# Reading an antibody interface on a bacterial DUF385 protein

The surface this antibody covers runs from a group of strands across a loop to a short helical stretch, mixing charged side chains with exposed backbone. It belongs to a bacterial DUF385 domain-containing protein, and the binder is an Fv, the paired heavy-chain and light-chain variable domains. All structures and binding changes here are computed predictions, not observations.

Target sequence: MVLDIKSPSSFITKVSTISRKSNELRTVKLRVVYKDGFFYLTRRNKDSSWYKNLLKNQYAEIEINNNLLKGEASEMLDEKEKLEISKIKFADERSYEQRFGFRLGIREKIK

Starting antibody: VH: QVQLVQSGAEVKKPGASVKVSCETSGYKFDYVSISWVRQAPGHGLEWMGWIILRVGITNYAQKLQGRVTMTTDTSTSTAYMELRSLRSDDTAVYYCARVTFGPQRFHYWGQGTLVTVSS VL: DIQMTQSPSSVSASVGDRVTITCRASQGIGYSVAWFQHKPGKAPKLLIYAGDDLQSGVPSRFSGSGSGTDFTLTISSLQPEDFATYYCQQSFDGLFTFGQGTRLEIK

Residues are numbered sequentially along each chain, not by an antibody convention. Each candidate is made from, and compared with, the best design so far, called the template.

## Heavy-chain F101M and light-chain Y31E

Heavy-chain F101 rests against target D92 and R94. Light-chain Y31 lies along target I12, T13, K14, K29 and E63, hydrogen bonding to E63 and, backbone to backbone, to I12. What happens when both rings go?

The candidate ranks far lower, and its position on the target is uncertain. Lost aromatic surface and a glutamate facing target E63 are plausible causes, but the replacements cannot be judged separately.

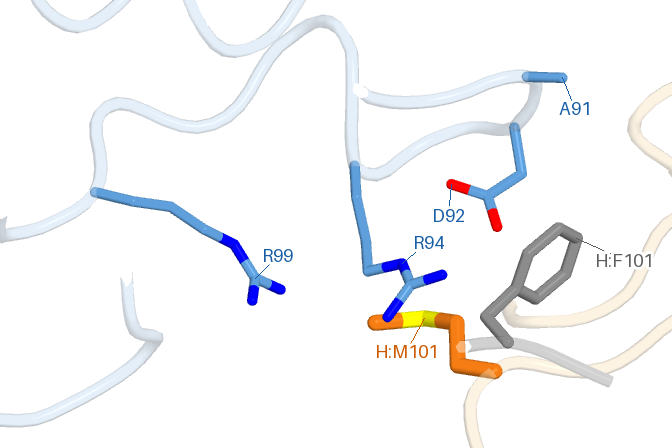
Heavy-chain F101M laid onto the earlier pose near target A91, D92, R94 and R99, with the old side chain gray, the new one orange and target residues blue. Each close-up shows one of several predicted models, with close polar atoms joined by dashes; some don't hold up in repeat predictions, and the text doesn't count them.

## Light-chain D52S

Light-chain D52, in CDR-L2, forms a salt bridge with target K29. Can serine stand in?

This candidate is predicted to bind worse and has no dependable placement. Serine lacks the charge, which this template may need to hold the lysine.

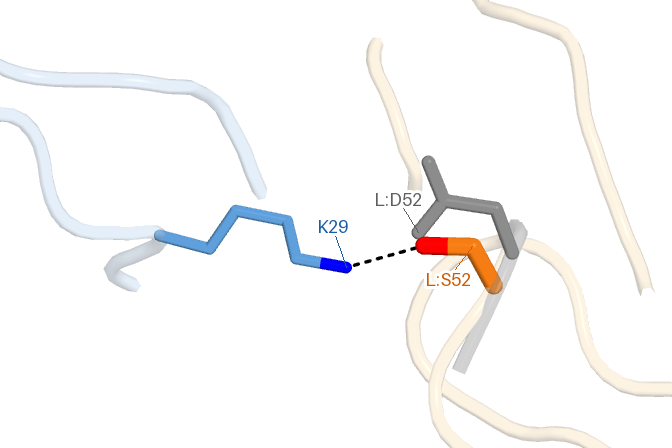
Light-chain D52S beside target K29.

## Heavy-chain P103R with light-chain F92T and D93G

Heavy-chain P103 grazes target I12 and R31. Light-chain F92 covers target S9 and F11, while light-chain D93 makes a salt bridge with target K6, touches S9 and pairs with the S10 backbone. How does changing all three fare?

It comes out far behind in the prediction, without a settled pose. Losing a ring and a salt bridge could each hurt, as could an arginine near target R31.

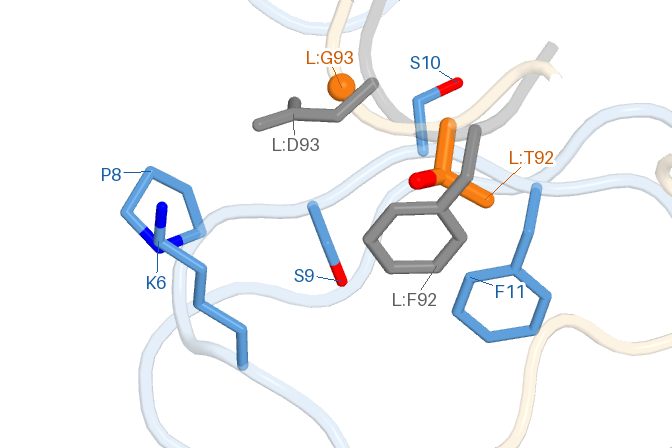
Light-chain D93G and F92T with target K6, P8, S9, S10 and F11.

## Heavy-chain Y31A, F101Q and Q104V with light-chain Y31L

Heavy-chain Y31 contacts target E93, R94 and E97, hydrogen bonding to the last, and heavy-chain Q104 bonds to target R31. Heavy-chain F101 still meets target D92 and R94, and light-chain Y31 the strands. What does this set do?

The candidate ranks lower, and its contacts cannot be read reliably. Removing three rings and several hydrogen-bonding groups probably thins the interface.

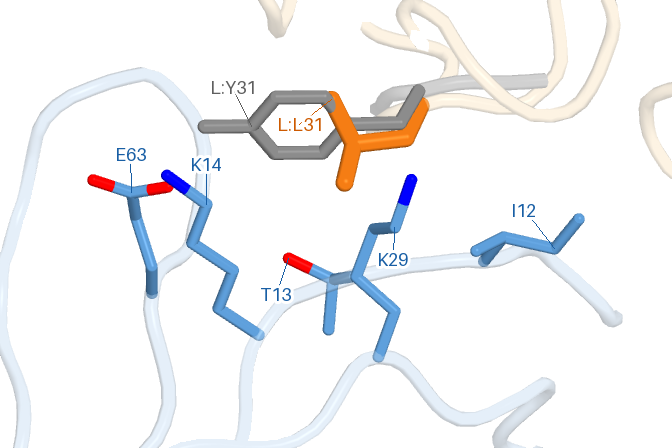
Light-chain Y31L with target I12, T13, K14, K29 and E63.

## Light-chain S91E

Light-chain S91, in CDR-L3, hydrogen bonds to target R31 through both backbone and side chain. How does glutamate compare?

It is predicted to bind worse, with no clear docking position. Although its charge complements arginine, glutamate may be too long for this spot.

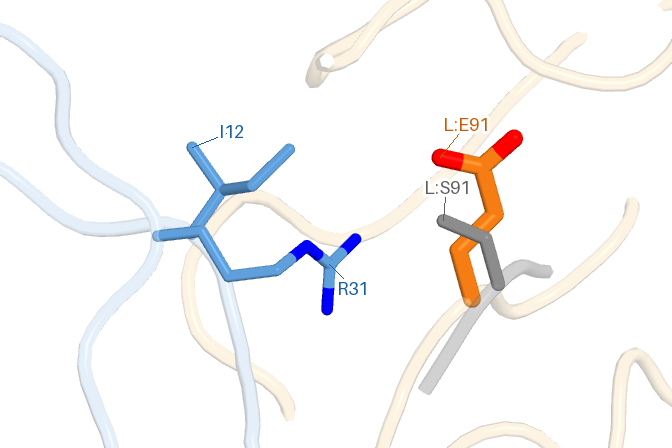
Light-chain S91E near target I12 and R31.

## Heavy-chain S33P and I52V with light-chain G28K and I29F

Heavy-chain S33 touches target D92, and heavy-chain I52 spans target A91 to E93. Light-chain G28 brushes target N65, and light-chain I29 brushes target F11 and I12. Where do these replacements lead?

The candidate ranks far lower, leaving no trustworthy pose to inspect. Proline or the bulkier light-chain residues might distort their loops.

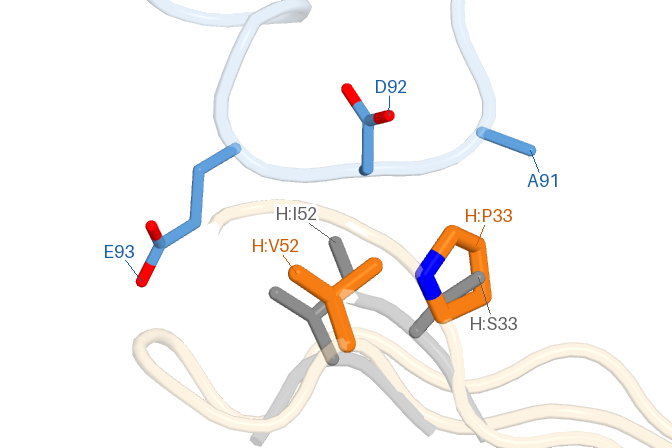
Heavy-chain I52V and S33P laid onto the earlier pose near target A91, D92 and E93.

## Heavy-chain Y31K, V32L and I52N

Heavy-chain Y31 and I52 both lie against the target segment from A91 to E97, while heavy-chain V32 has no steady contact. What follows from replacing them together?

The candidate is predicted to bind better and becomes the template. Heavy-chain K31 only skims target E93, N52 touches target D92, and L32 stays out of contact. Lysine and asparagine may suit this acidic patch, but the sparser contacts do not explain the gain.

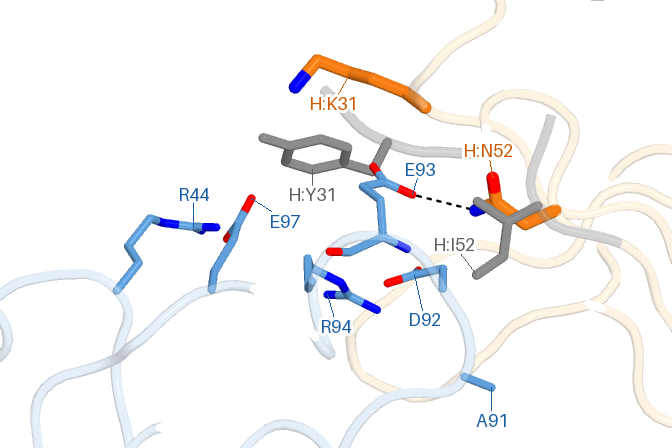
Heavy-chain Y31K and I52N with target R44, A91, D92, E93, R94 and E97.

## Light-chain D52K

Light-chain D52 still pairs with target K29. What does reversing its charge do?

The result ranks far lower and cannot be placed with confidence. Repulsion between the two lysines is the likely reason.

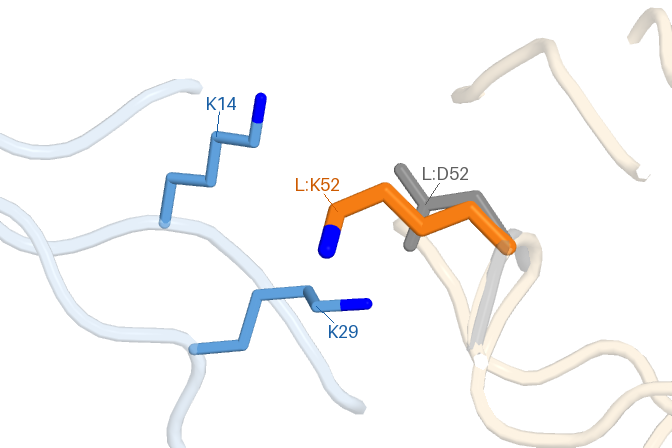
Light-chain D52K laid onto the earlier pose near target K14 and K29.

## Light-chain G94N

Light-chain G94, in CDR-L3, makes no lasting target contact. Does a side chain here matter?

The candidate comes out ahead in the prediction, and N94 is kept. It hydrogen bonds to target R31 and the K89 backbone, and light-chain D93 gains a bond to the target S10 backbone. Light-chain S91 releases target R31 and heavy-chain I57 leaves target Y96, but the amide's new reach apparently outweighs those losses.

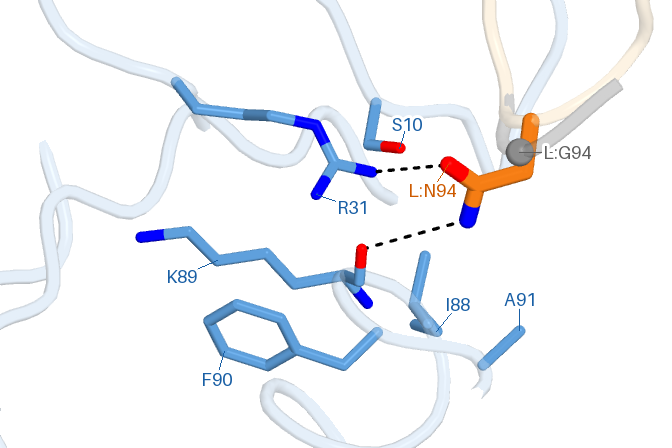
Light-chain G94N with target S10, R31, I88, K89, F90 and A91.

## Heavy-chain F101Y

Heavy-chain F101, in CDR-H3, now lies against target F90, A91 and D92, with backbone bonds to target R31 and D92. What does an added hydroxyl change?

The candidate ranks about level, so the template stands. The tyrosine meets target E93 and R94, bonding to E93. Light-chain S91 regains target R31 as light-chain N94 loses it, and heavy-chain I57 returns to target Y96, suggesting an even trade.

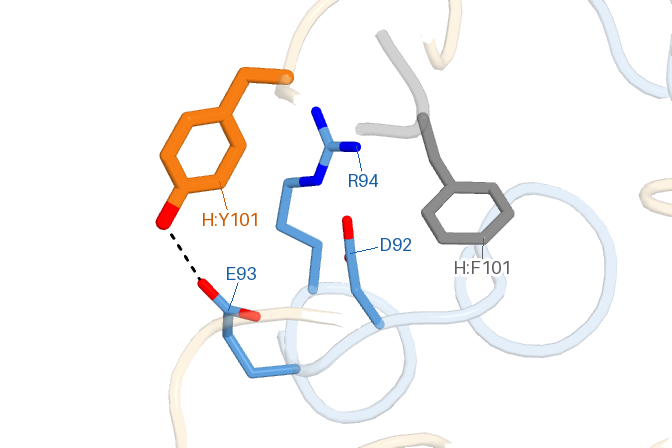
Heavy-chain F101Y near target D92, E93 and R94, with the old binder laid onto the new pose.

## Heavy-chain S33A and G102N with light-chain Y31F and S32N

Heavy-chain S33 bonds to the target A91 backbone, and heavy-chain G102 grazes target F90 and R94. Light-chain Y31 bonds to target E63, and light-chain S32 to the target I12 backbone. How does this combination rank?

It is predicted to bind far worse. Heavy-chain N102 presses against target R31 and F90, and light-chain N32 keeps its bond while adding contact with target F11. However, light-chain F31 loses target E63, heavy-chain A33 loses A91, and light-chain N94 loses K89. Missing hydrogen bonds or crowding could be responsible.

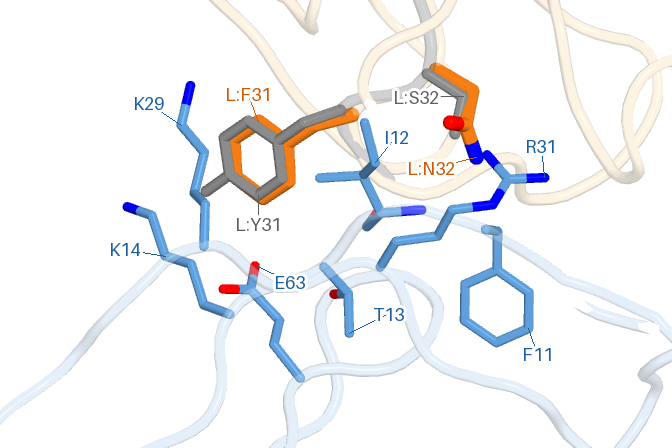
Light-chain Y31F and S32N with target F11, I12, T13, K14, K29, R31 and E63.

## Light-chain G28N and A50P

Light-chain G28 sits at the fringe near target N65, and the backbone of light-chain A50 bonds to target K29. What comes of replacing these small residues?

The candidate falls far behind in the prediction, and its pose is unresolved. Proline may bend CDR-L2 away from the lysine, though losing glycine's flexibility could also count.

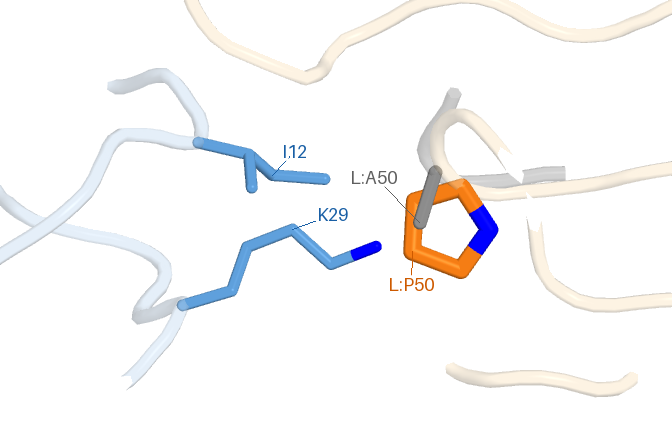
Light-chain A50P laid onto the earlier pose near target I12 and K29.

## Heavy-chain I57K and light-chain S91D

Neither heavy-chain I57 nor light-chain S91 holds a steady contact in this template. What do charges at these positions do?

The candidate ranks higher, and both replacements carry forward. Light-chain D91 forms a salt bridge and a backbone bond with target R31, which light-chain N94 gives up while gaining contact with target A91. Heavy-chain K57 stays out of contact, and heavy-chain R105 comes near the like-charged R31. Aspartate may fit where the longer glutamate did not, though the template differs and the replacement is not isolated.

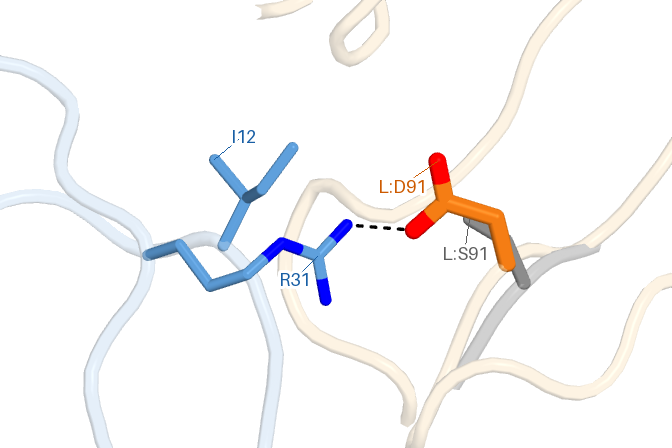
Light-chain S91D near target I12 and R31.

## Heavy-chain Q104H

Heavy-chain Q104 no longer has a stable target contact. Can histidine make a difference?

It is predicted to bind better and joins the template. Histidine makes no steady contact either, but heavy-chain T100 gains a bond to target D92, heavy-chain F101 reaches target R31, and light-chain N94 reaches target F90. The effect seems indirect, perhaps through the shape of CDR-H3.

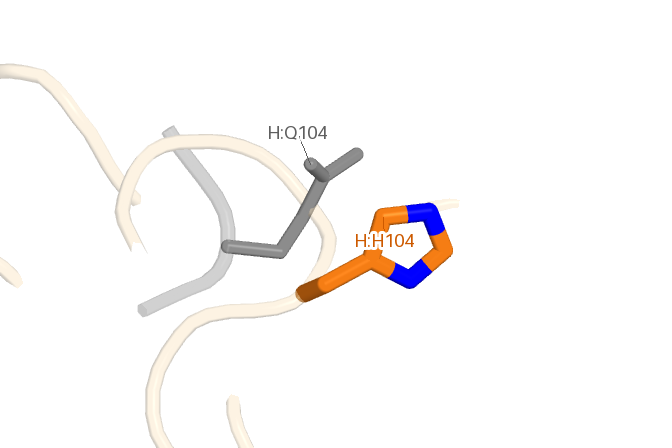
Heavy-chain Q104H with the old binder laid onto the new pose and no target residue close enough to draw.

## Heavy-chain S33V, T100S and F101Y with light-chain F92V

Heavy-chain S33 bonds to the target A91 backbone, and heavy-chain T100 to target D92. Heavy-chain F101 contacts target R31, F90 and A91, and light-chain F92 covers target S9 and F11. How do these replacements fare together?

They come out ahead in the prediction, and all are kept. Heavy-chain V33 nestles against target A91 and D92, while Y101 spans target D92 to R94, bonding to E93 and R94. Heavy-chain S100 loses its contact, light-chain V92 retains only target F11, and light-chain S67 gains a bond to target E63. Light-chain N94 leaves target I88 and F90. Since F101Y alone was neutral earlier, the gain probably depends on its companions or the changed template.

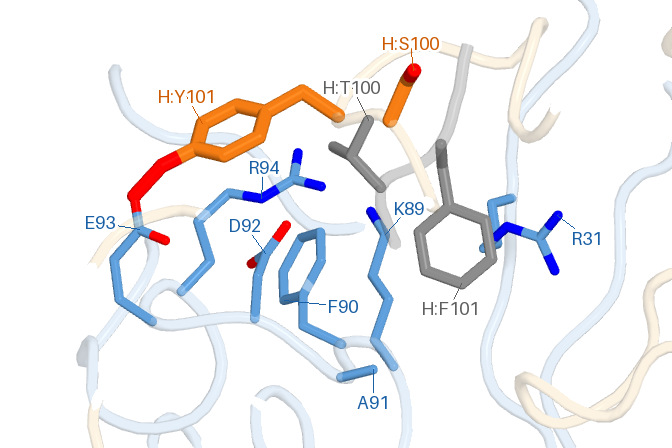
Heavy-chain F101Y and T100S with target R31, K89, F90, A91, D92, E93 and R94.

## Light-chain D52S

Light-chain D52 retains its salt bridge with target K29. How does serine fare in this template?

The prediction is about unchanged, so aspartate stays. Serine hydrogen bonds to K29, and an interface better supported elsewhere may now tolerate the loss of charge.

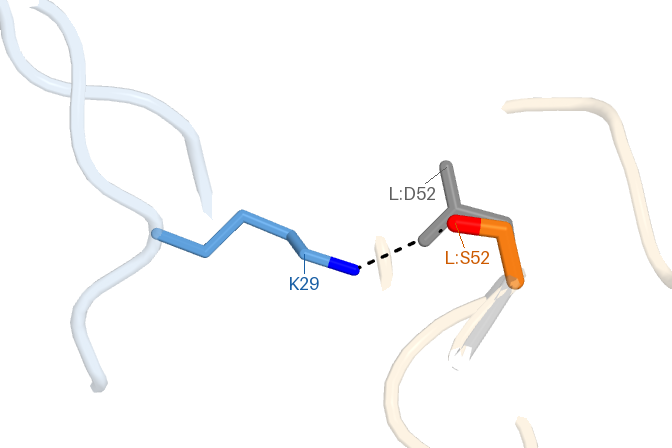
Light-chain D52S beside target K29.

## What the target wants

The best design is the candidate that added heavy-chain S33V, T100S and F101Y with light-chain F92V. It is predicted to bind far better than the start, with a confidently modelled interface.

Final antibody: VH: QVQLVQSGAEVKKPGASVKVSCETSGYKFDKLVISWVRQAPGHGLEWMGWINLRVGKTNYAQKLQGRVTMTTDTSTSTAYMELRSLRSDDTAVYYCARVSYGPHRFHYWGQGTLVTVSS VL: DIQMTQSPSSVSASVGDRVTITCRASQGIGYSVAWFQHKPGKAPKLLIYAGDDLQSGVPSRFSGSGSGTDFTLTISSLQPEDFATYYCQQDVDNLFTFGQGTRLEIK

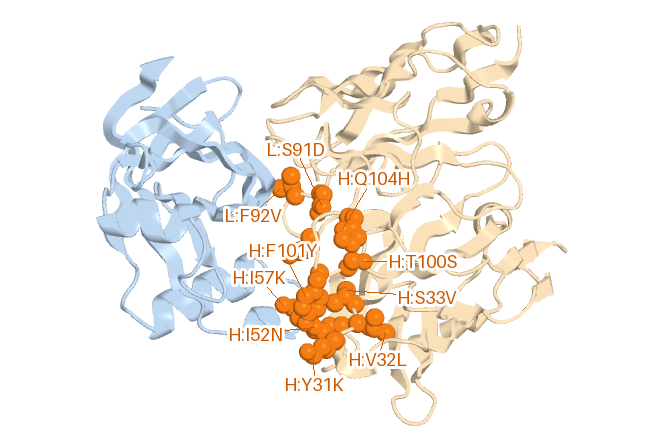
The whole final complex, with the target pale blue, the binder pale orange and side chains that differ from the start as orange spheres.

Along the strands, the predictions favor backbone pairing with target S10 and I12, and a light-chain Y31 whose hydroxyl reaches target E63. Every candidate replacing that tyrosine ranked lower, though each had other changes. Short acidic side chains suit the basic residues: light-chain D52 and D53 at target K29, D91 at target R31, and D93 at target K6.

Across target K89 to R94, the predictions favor asparagines at light-chain 94 and heavy-chain 52 for backbone bonds, compact valine at heavy-chain 33, and an aromatic ring at heavy-chain 101. Heavy-chain H104 helps from behind the interface. The clearest gains belong to light-chain G94N and heavy-chain Q104H, each tested alone.

The predictions argue against a positive charge at light-chain 52 and glutamate at light-chain 91 and, less certainly, against proline at heavy-chain 33 or light-chain 50 and removing several aromatic contacts at once.